Interviewer: The target is a LicD/FKTN/FKRP nucleotidyltransferase domain-containing protein from Pseudomonadota.

Its sequence is: MQASVFEPMDRTVAETVLKETKRVLDQLGIVFFLRHGTCLGAVRDDSLITWDDDLDVGSVIGLHGLTEERMYQAVELFSREGFAPNVIVSEIGLEVEMKKYDVPIDWNCYRIIGDNIYQWPVVQIPLSMHTELKEIKFLGETFLVPNPPEDYLRQRYGPDWEIPKKIGTFESDVLEMTDHSFIPPDHRKTMSLGSRFVSSSHTGYLKVLDLDGLPVHEAQIGIAATAALTGLENARTNIDGRVFFNLPVEGSYVVSIAYNDHREVLYSEWLAPHLNYVYTSNPAVPSGRRNALTNETGKPDST

The starting minibinder is: MKVTLRIRFRAGGPSPRRIHRIQMRLLRALEDLELTPDDKRQIFRAVIDAAAAHAGEDVIVERELELDARPRR

Folding the sequences together gives this model.
């Protein structure tokens, strides 16, 4: 059996899709802004990024007259216009995932949470950047971007956001540079109590090893589900280098690890309940790792 | 069961969000199978390893996996 991944978009077709999206939203009087790579390309390069594989636009529910009702009216119109919309609901917002002419475009409608909006996986962005959007000329039209767009892009992509990536390099992992935006425990719901299981085979654990393969006592561990405001309690590893957890579901998680002067945030770990994982740092790749946790199959600690 | 993944990388390489999207699209493409958690981790690892090995290349990468999965229908 074979599975294939979508090819990146043709720039000319992508420009057409973005303009058609603008026409739909403008017809309904819905204010929207460019975001992520689409905003970056417009501001830095005055073009769509040649290796980008989707278009990204956004709106804020509760700003500029947008309601969920108006959002679903737009979804219906996008459907009639052949965009094939799919709405994904989470604690941080409603994502309208669409595709037309084989070009993906995401219209994310963010929730206001305190003084912020939150972007996948749990990146905190000030609401104040979205209250008075900035106009830019782009593709022969007027679009809106977060204001100031430079501050938004710096927060999203780090201090070197103005430097185009060379062909063949990965984008910096912006979440490592903004790990302070990980929602602190005092502003989030606790993870649903599937209760900690004390030393049982129902419980999963994360074991932290240093570079010498020795367990790290008192490492600070945080776990949160991707695109959620809830997370596991922050916990410290025991003398065997372990923290125990009970994940509510199999899925994507953000995991933070800190001990001594070492710190790493793993932004996309696919974890399952009742499985055991091992963390070791990698000095050659100090940030931006994904699926870095490895399974540990072992006998129960009993006997 | 053997499964062959075909993944297209552009020369700029994918961001963390794009890698996540590739992984989710692969799970959707394999929705006719009853994938175990280990199957999903193998698929996810294959995407990460392919992205690292082909950084800077505009290529289609094939990875063959041995999964525990069974056809759903």
């Amino acid at each position: 059996m074979q599975a294939s991944v979508f090819e990146p978009m043709d720039r000319t077709v992508a420009e057409t899709v973005l303009k058609e999206t603008k026409r739909v939203l403008d017809q309904l009087g819905i204010v929207f802004f460019l975001r992520h790579g689409t905003c970056l390309g417009a501001v830095r390069d005055d073009s769509l990024i040649t290796w980008d594989d989707d278009l990204d636009v956004g709106s804020v529910i509760g700003l500029h007259g947008l309601t969920e009702e108006r959002m679903y009216q737009a979804v219906e119109l996008f459907s009639r216009e052949g965009f094939a919309p799919n709405v994904i609901v989470s604690e941080i917002g409603l994502e309208v995932e669409m595709k037309k002419y084989d070009v993906p475009i995401d219209w994310n409608c963010y929730r206001i949470i305190g003084d912020n909006i939150y972007q996948w996986p749990v990146v905190q962005i000030p609401l104040s950047m979205h209250t008075e959007l900035k106009e830019i000329k782009f593709l022969g039209e007027t679009f809106l971007v977060p204001n100031p767009p430079e501050d938004y892009l710096r927060q999203r992509y780090g201090p070197d956001w103005e430097i185009p990536k060379k062909i063949g390099t990965f984008e910096s992992d912006v979440l490592e540079m903004t790990d302070h935006s990980f929602i602190p425990p005092d502003h989030r719901k606790t993870m649903s109590l599937g209760s900690r299981f004390v030393s049982s085979s129902h419980t999963g654990y994360l074991k932290v090893l240093d570079l010498d393969g020795l367990p790290v006592h008192e490492a600070q561990i945080g776990i949160a589900a991707t695109a959620a405001l809830t997370g596991l309690e922050n916990a410290r590893t025991n003398i065997d280098g372990r923290v125990f957890f009970n994940l509510p579901v199999e899925g994507s998680y953000v995991v933070s690890i800190a001990y001594n002067d070492h710190r790493e945030v793993l932004y996309s770990e696919w974890l399952a309940p009742h499985l055991n994982y091992v963390y070791t740092s990698n000095p050659a790749v100090p940030s931006g790792r994904r699926n870095a946790l490895t399974n540990e199959t072992g006998k129960p600690d009993s006997t | 069961m053997k499964v062959t993944l075909r993944i297209r990388f552009r020369a700029g390489g994918p961001s963390p969000r794009r890698i996540h999207r590739i992984q989710m699209r692969l799970l959707r493409a394999l929705e006719d199978l009853e994938l175990t958690p280990d199957d999903k981790r193998q698929i996810f690892r294959a995407v990460i390893d392919a992205a690292a090995a082909h950084a800077g290349e505009d290529v289609i990468v094939e990875r063959e996996l041995e999964l525990d999965a069974r056809p759903r229908r």

All structures and binding outcomes here are computed predictions, not measurements.

In the first trial, how does V to L at position 3 compare with its parent, the starting design?

Designer: It is predicted to bind more tightly, and becomes the new parent. V3, in the binder's first strand, rests against target M1, whereas leucine finds no lasting partner. The pose shifts: binder R17 and R21 lose salt bridges to target D56 and D54 respectively, and binder I22 leaves target V5. These losses don't explain the gain.

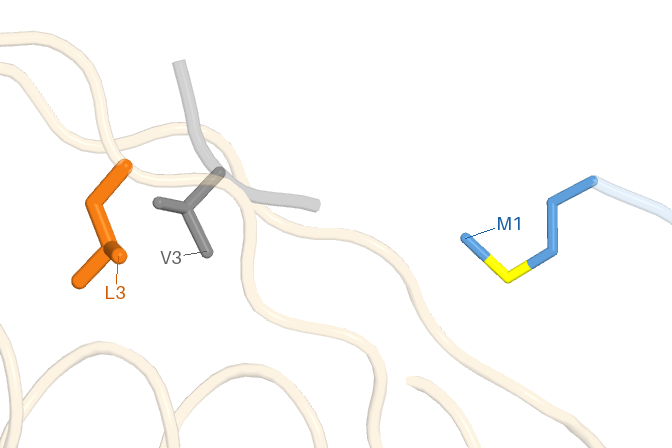
V to L at binder position 3, with the old side chain gray, the new one orange and target M1 blue. Dashes in these pictures mark polar contacts in a single prediction; the discussion ignores those that don't recur across predictions.

Interviewer: Is there any binding penalty from E to Y at position 57?

Designer: Yes, a predicted penalty, so the parent stays. The binder's loop residue E57 lies against target A3; with tyrosine, the binder cannot be placed reliably. The bulky ring may fit poorly beside the start of the target chain.

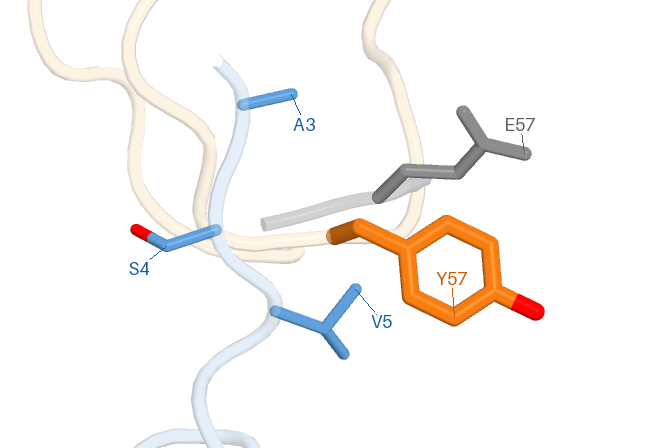
E to Y at binder position 57, with target A3, S4 and V5.

Interviewer: True or false: H to W at position 20 binds less tightly than the parent.

Designer: False; predicted binding is roughly equal, and histidine stays. In the binder's first helix, H20 touches target W120 and hydrogen-bonds to target S268. Tryptophan keeps target W120, reaches T226 and bonds to S252 instead, while binder P16 moves from target R290 to W120. The exchanges seem to balance.

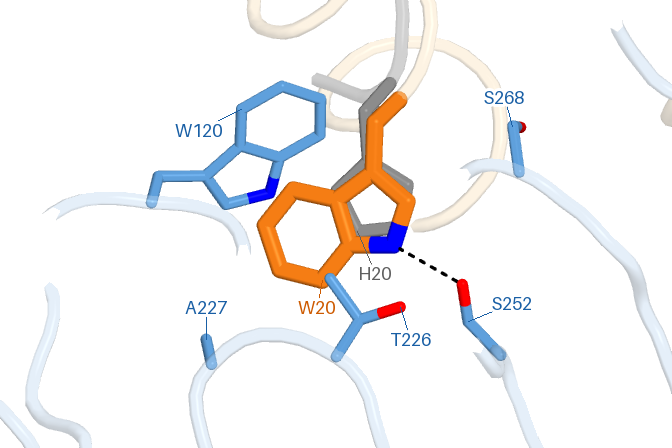
H to W at binder position 20, with target W120, T226, S252 and S268.

Interviewer: If R to E at position 18 is the only change, does binding remain the same?

Designer: No, it is expected to decrease, so arginine stays. Binder R18, in the first helix, forms a salt bridge with target D54. Glutamate instead sits against target D53, with D54 and D106 also close. Repulsion among these acids probably outweighs binder R21 regaining target D54 and binder I19 meeting target R290.

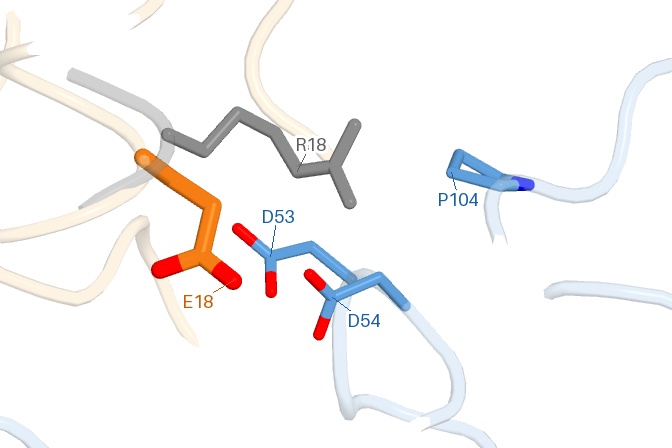
R to E at binder position 18, with target D53, D54 and P104.

Interviewer: Is K to F at position 40 harmful or helpful?

Designer: Very harmful, by the prediction, and it is dropped. K40, in the binder's second helix, lies against target W270 and forms a salt bridge with target E250. The variant has no dependable bound arrangement. Phenylalanine offers a nonpolar surface but cannot pair with an acid, which suggests the charge matters.

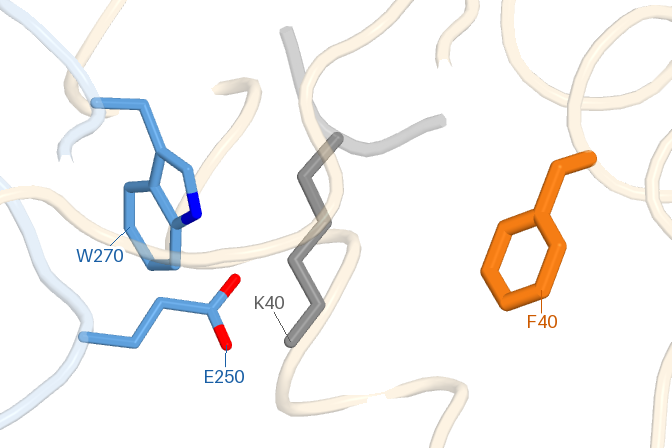
K to F at binder position 40, laid onto the parent's pose, with target E250 and W270.

Interviewer: How does E to P at position 64 compare with the parent?

Designer: It binds more tightly in the prediction and is carried forward. Neither residue, in the binder's second strand, holds a target contact. Elsewhere, binder S15, H20 and Q23 gain hydrogen bonds to target D53, S252 and S268 respectively. Proline restricts the backbone and might adjust how the binder sits, but that is an inference.

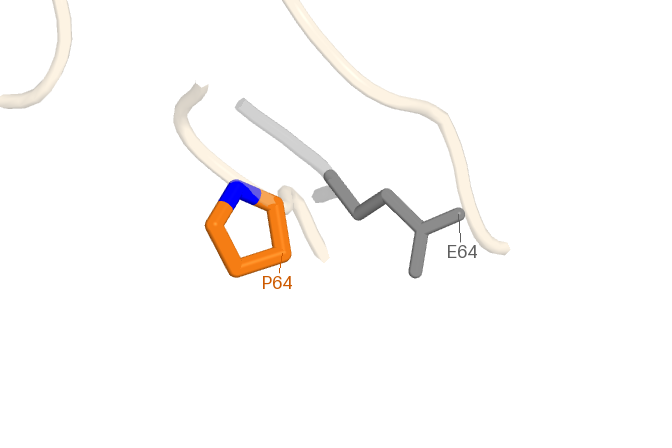
E to P at binder position 64, with no target residue close enough to draw.

Interviewer: Any binding penalty from I to K at position 48?

Designer: None; it's a predicted bonus, and this becomes the parent. Isoleucine, in the binder's second helix, leans on target R290. Lysine keeps that contact, adding a salt bridge to target E269 and hydrogen bonds to the backbone of target S268 and N291. Its charged tip likely suits these oxygens, which isoleucine cannot bond to.

Binder H20 and F44 also settle against target S268 and E269 respectively. Binder R45 trades its bond to the target's N291 backbone for contact with A292, and binder P37 leaves target L275.

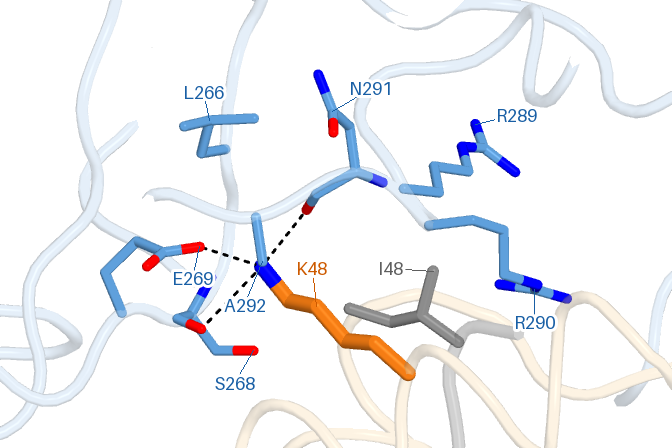
I to K at binder position 48, with target S268, E269, R290 and N291.

Interviewer: True or false: F to R at position 44 binds less tightly than the parent.

Designer: True, far less tightly as modelled, so phenylalanine stays. From the binder's second helix, its ring covers target S268, E269 and W270. With arginine, the binder's placement becomes uncertain. Despite the nearby acid, this patch appears to prefer a nonpolar ring.

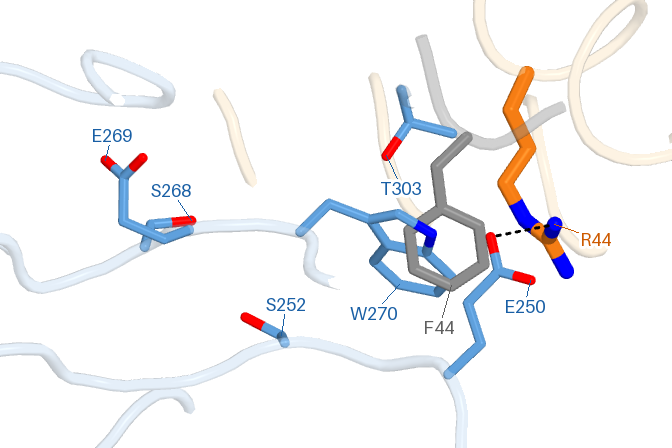
F to R at binder position 44, with target S268, E269 and W270.

Interviewer: With only A to R at position 11, does binding remain the same?

Designer: Yes, about the same by prediction, and alanine stays. In this binder loop, alanine grazes target E7, while arginine only brushes target D10, T50 and D52. The added charge finds no steady salt bridge.

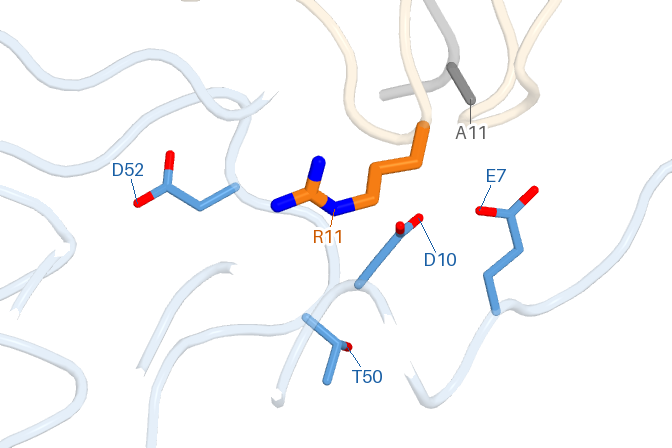
A to R at binder position 11, with target E7, D10, T50 and D52.

Interviewer: Is H to M at position 20 harmful or helpful?

Designer: Neither, the prediction suggests, so the parent stands. Methionine preserves the first helix's contacts with target W120 and S268, adds T226 and gives up the hydrogen bond to S252. Extra nonpolar contact may compensate for that bond.

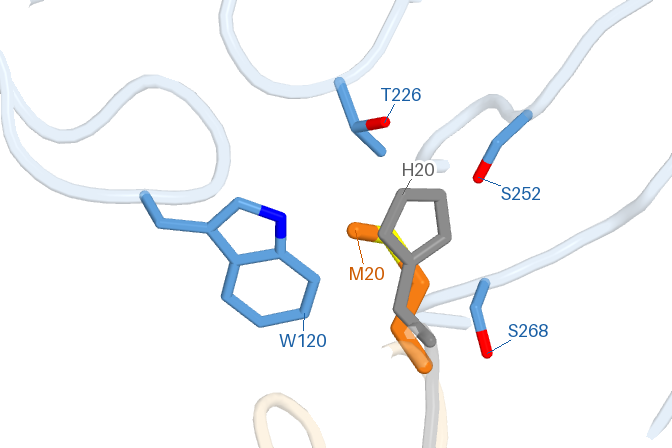
H to M at binder position 20, with target W120, T226, S252 and S268.

Interviewer: Describe how R to T at position 10 affects binding.

Designer: The variant is predicted to bind much as the parent does, and isn't kept. The binder's loop arginine only skims target M9, D53 and D102. Threonine makes no lasting contact, but there seems little to lose.

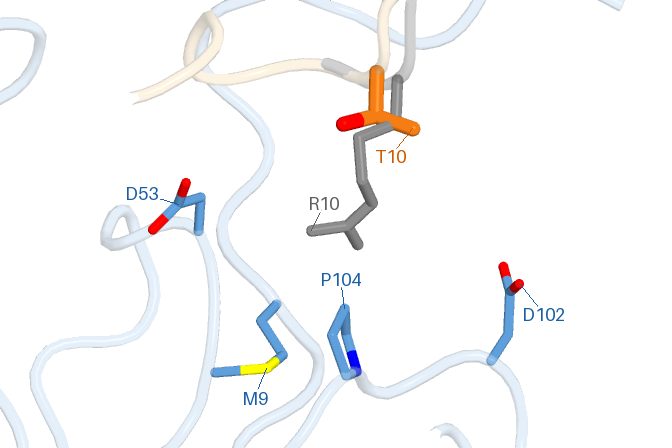
R to T at binder position 10, with target M9, D53 and D102.

Interviewer: Any penalty from D to Y at position 38?

Designer: None predicted, and no bonus either, so aspartate stays. In the binder's second helix it hydrogen-bonds to target N295, which tyrosine hardly reaches. That bond looks dispensable.

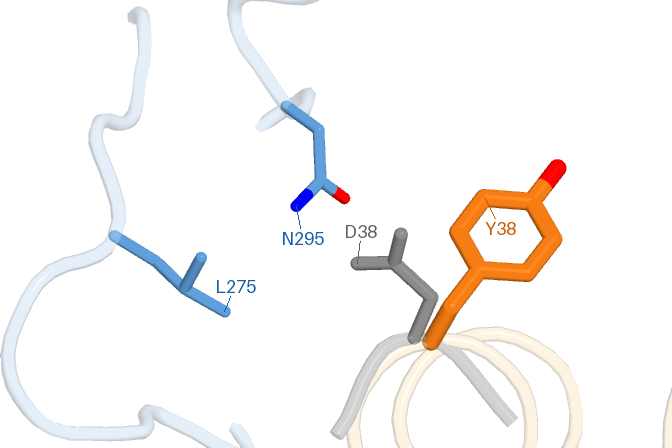
D to Y at binder position 38, with target L275 and N295.

Interviewer: True or false: R to Y at position 21 binds less tightly than the parent.

Designer: False; computed binding is roughly equal, and arginine remains. In the binder's first helix, R21 touches target I88 and forms salt bridges with target E95, E97 and D106. Tyrosine hydrogen-bonds to target E95 and rests on D106, while binder H20 settles against target S252. These may compensate, and salt bridges often yield little once the cost of shedding water is paid.

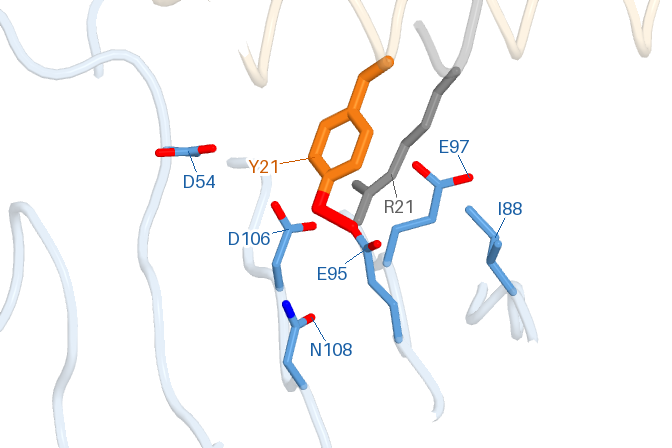
R to Y at binder position 21, with target I88, E95, E97 and D106.

Interviewer: If R to K at position 25 is the only substitution, does binding remain the same?

Designer: Yes, it is expected to stay about level, and the parent is retained. Either side chain reaches from the binder's first helix to form a salt bridge with target E97. Binder A51 loses touch with target R290, at no evident cost.

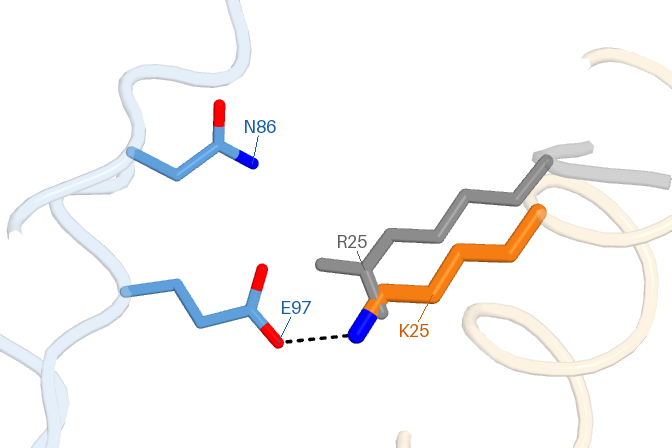
R to K at binder position 25, with target N86 and E97.

Interviewer: Is A to L at position 11 harmful or helpful?

Designer: Neither, as modelled, so alanine stays. A glancing contact with target E7 gives way to one with target P8. As with arginine, this binder loop position seems too peripheral to matter.

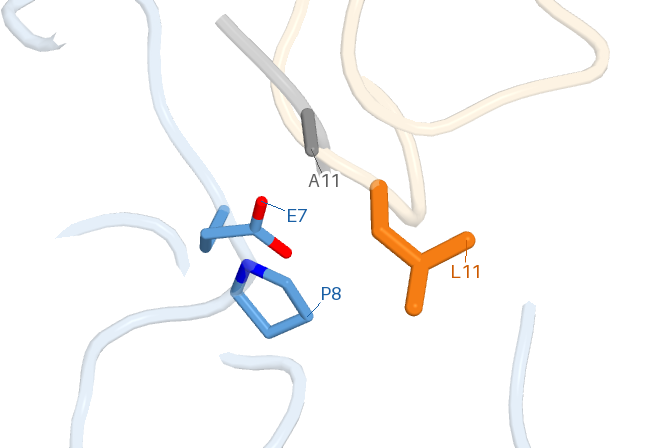
A to L at binder position 11, with target E7 and P8.

Interviewer: Which design is best overall?

Designer: The one combining V to L at position 3, E to P at position 64 and I to K at position 48. It is predicted to bind far better than the start, with moderate confidence in the interface.

Its sequence is: MKLTLRIRFRAGGPSPRRIHRIQMRLLRALEDLELTPDDKRQIFRAVKDAAAAHAGEDVIVERPLELDARPRR

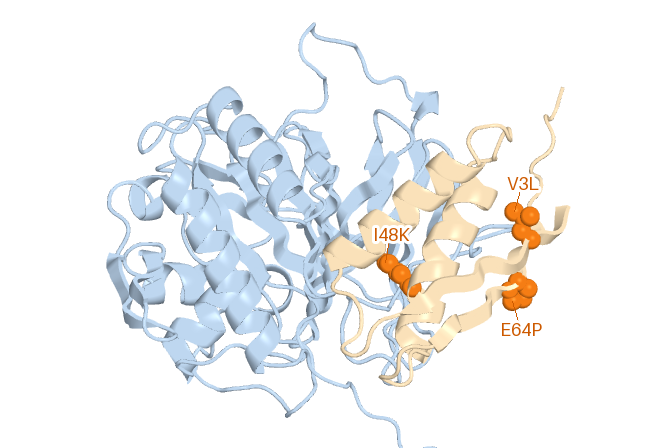
The whole final complex, with the target pale blue, the binder pale orange and the substituted side chains as orange spheres.

Interviewer: What does this target want from a binder?

Designer: The predictions favor a second helix matched to target E250 and the stretch from S268 to W270: lysine at binder position 40, phenylalanine at 44 and lysine at 48. Binder R41 also bonds extensively there, though no trial tests it. On the first helix, they favor a positive residue at 18, facing the target's acids. Leucine at binder position 3 and proline at 64 help, apparently indirectly.

There is latitude elsewhere in the binder: histidine, tryptophan or methionine at 20, arginine or tyrosine at 21, and arginine or lysine at 25. The substitutions at 10, 11 and 38 change little. The predictions argue against an acid at 18, tyrosine at 57 and, above all, swapping the charge at 40 for a ring or the ring at 44 for a charge.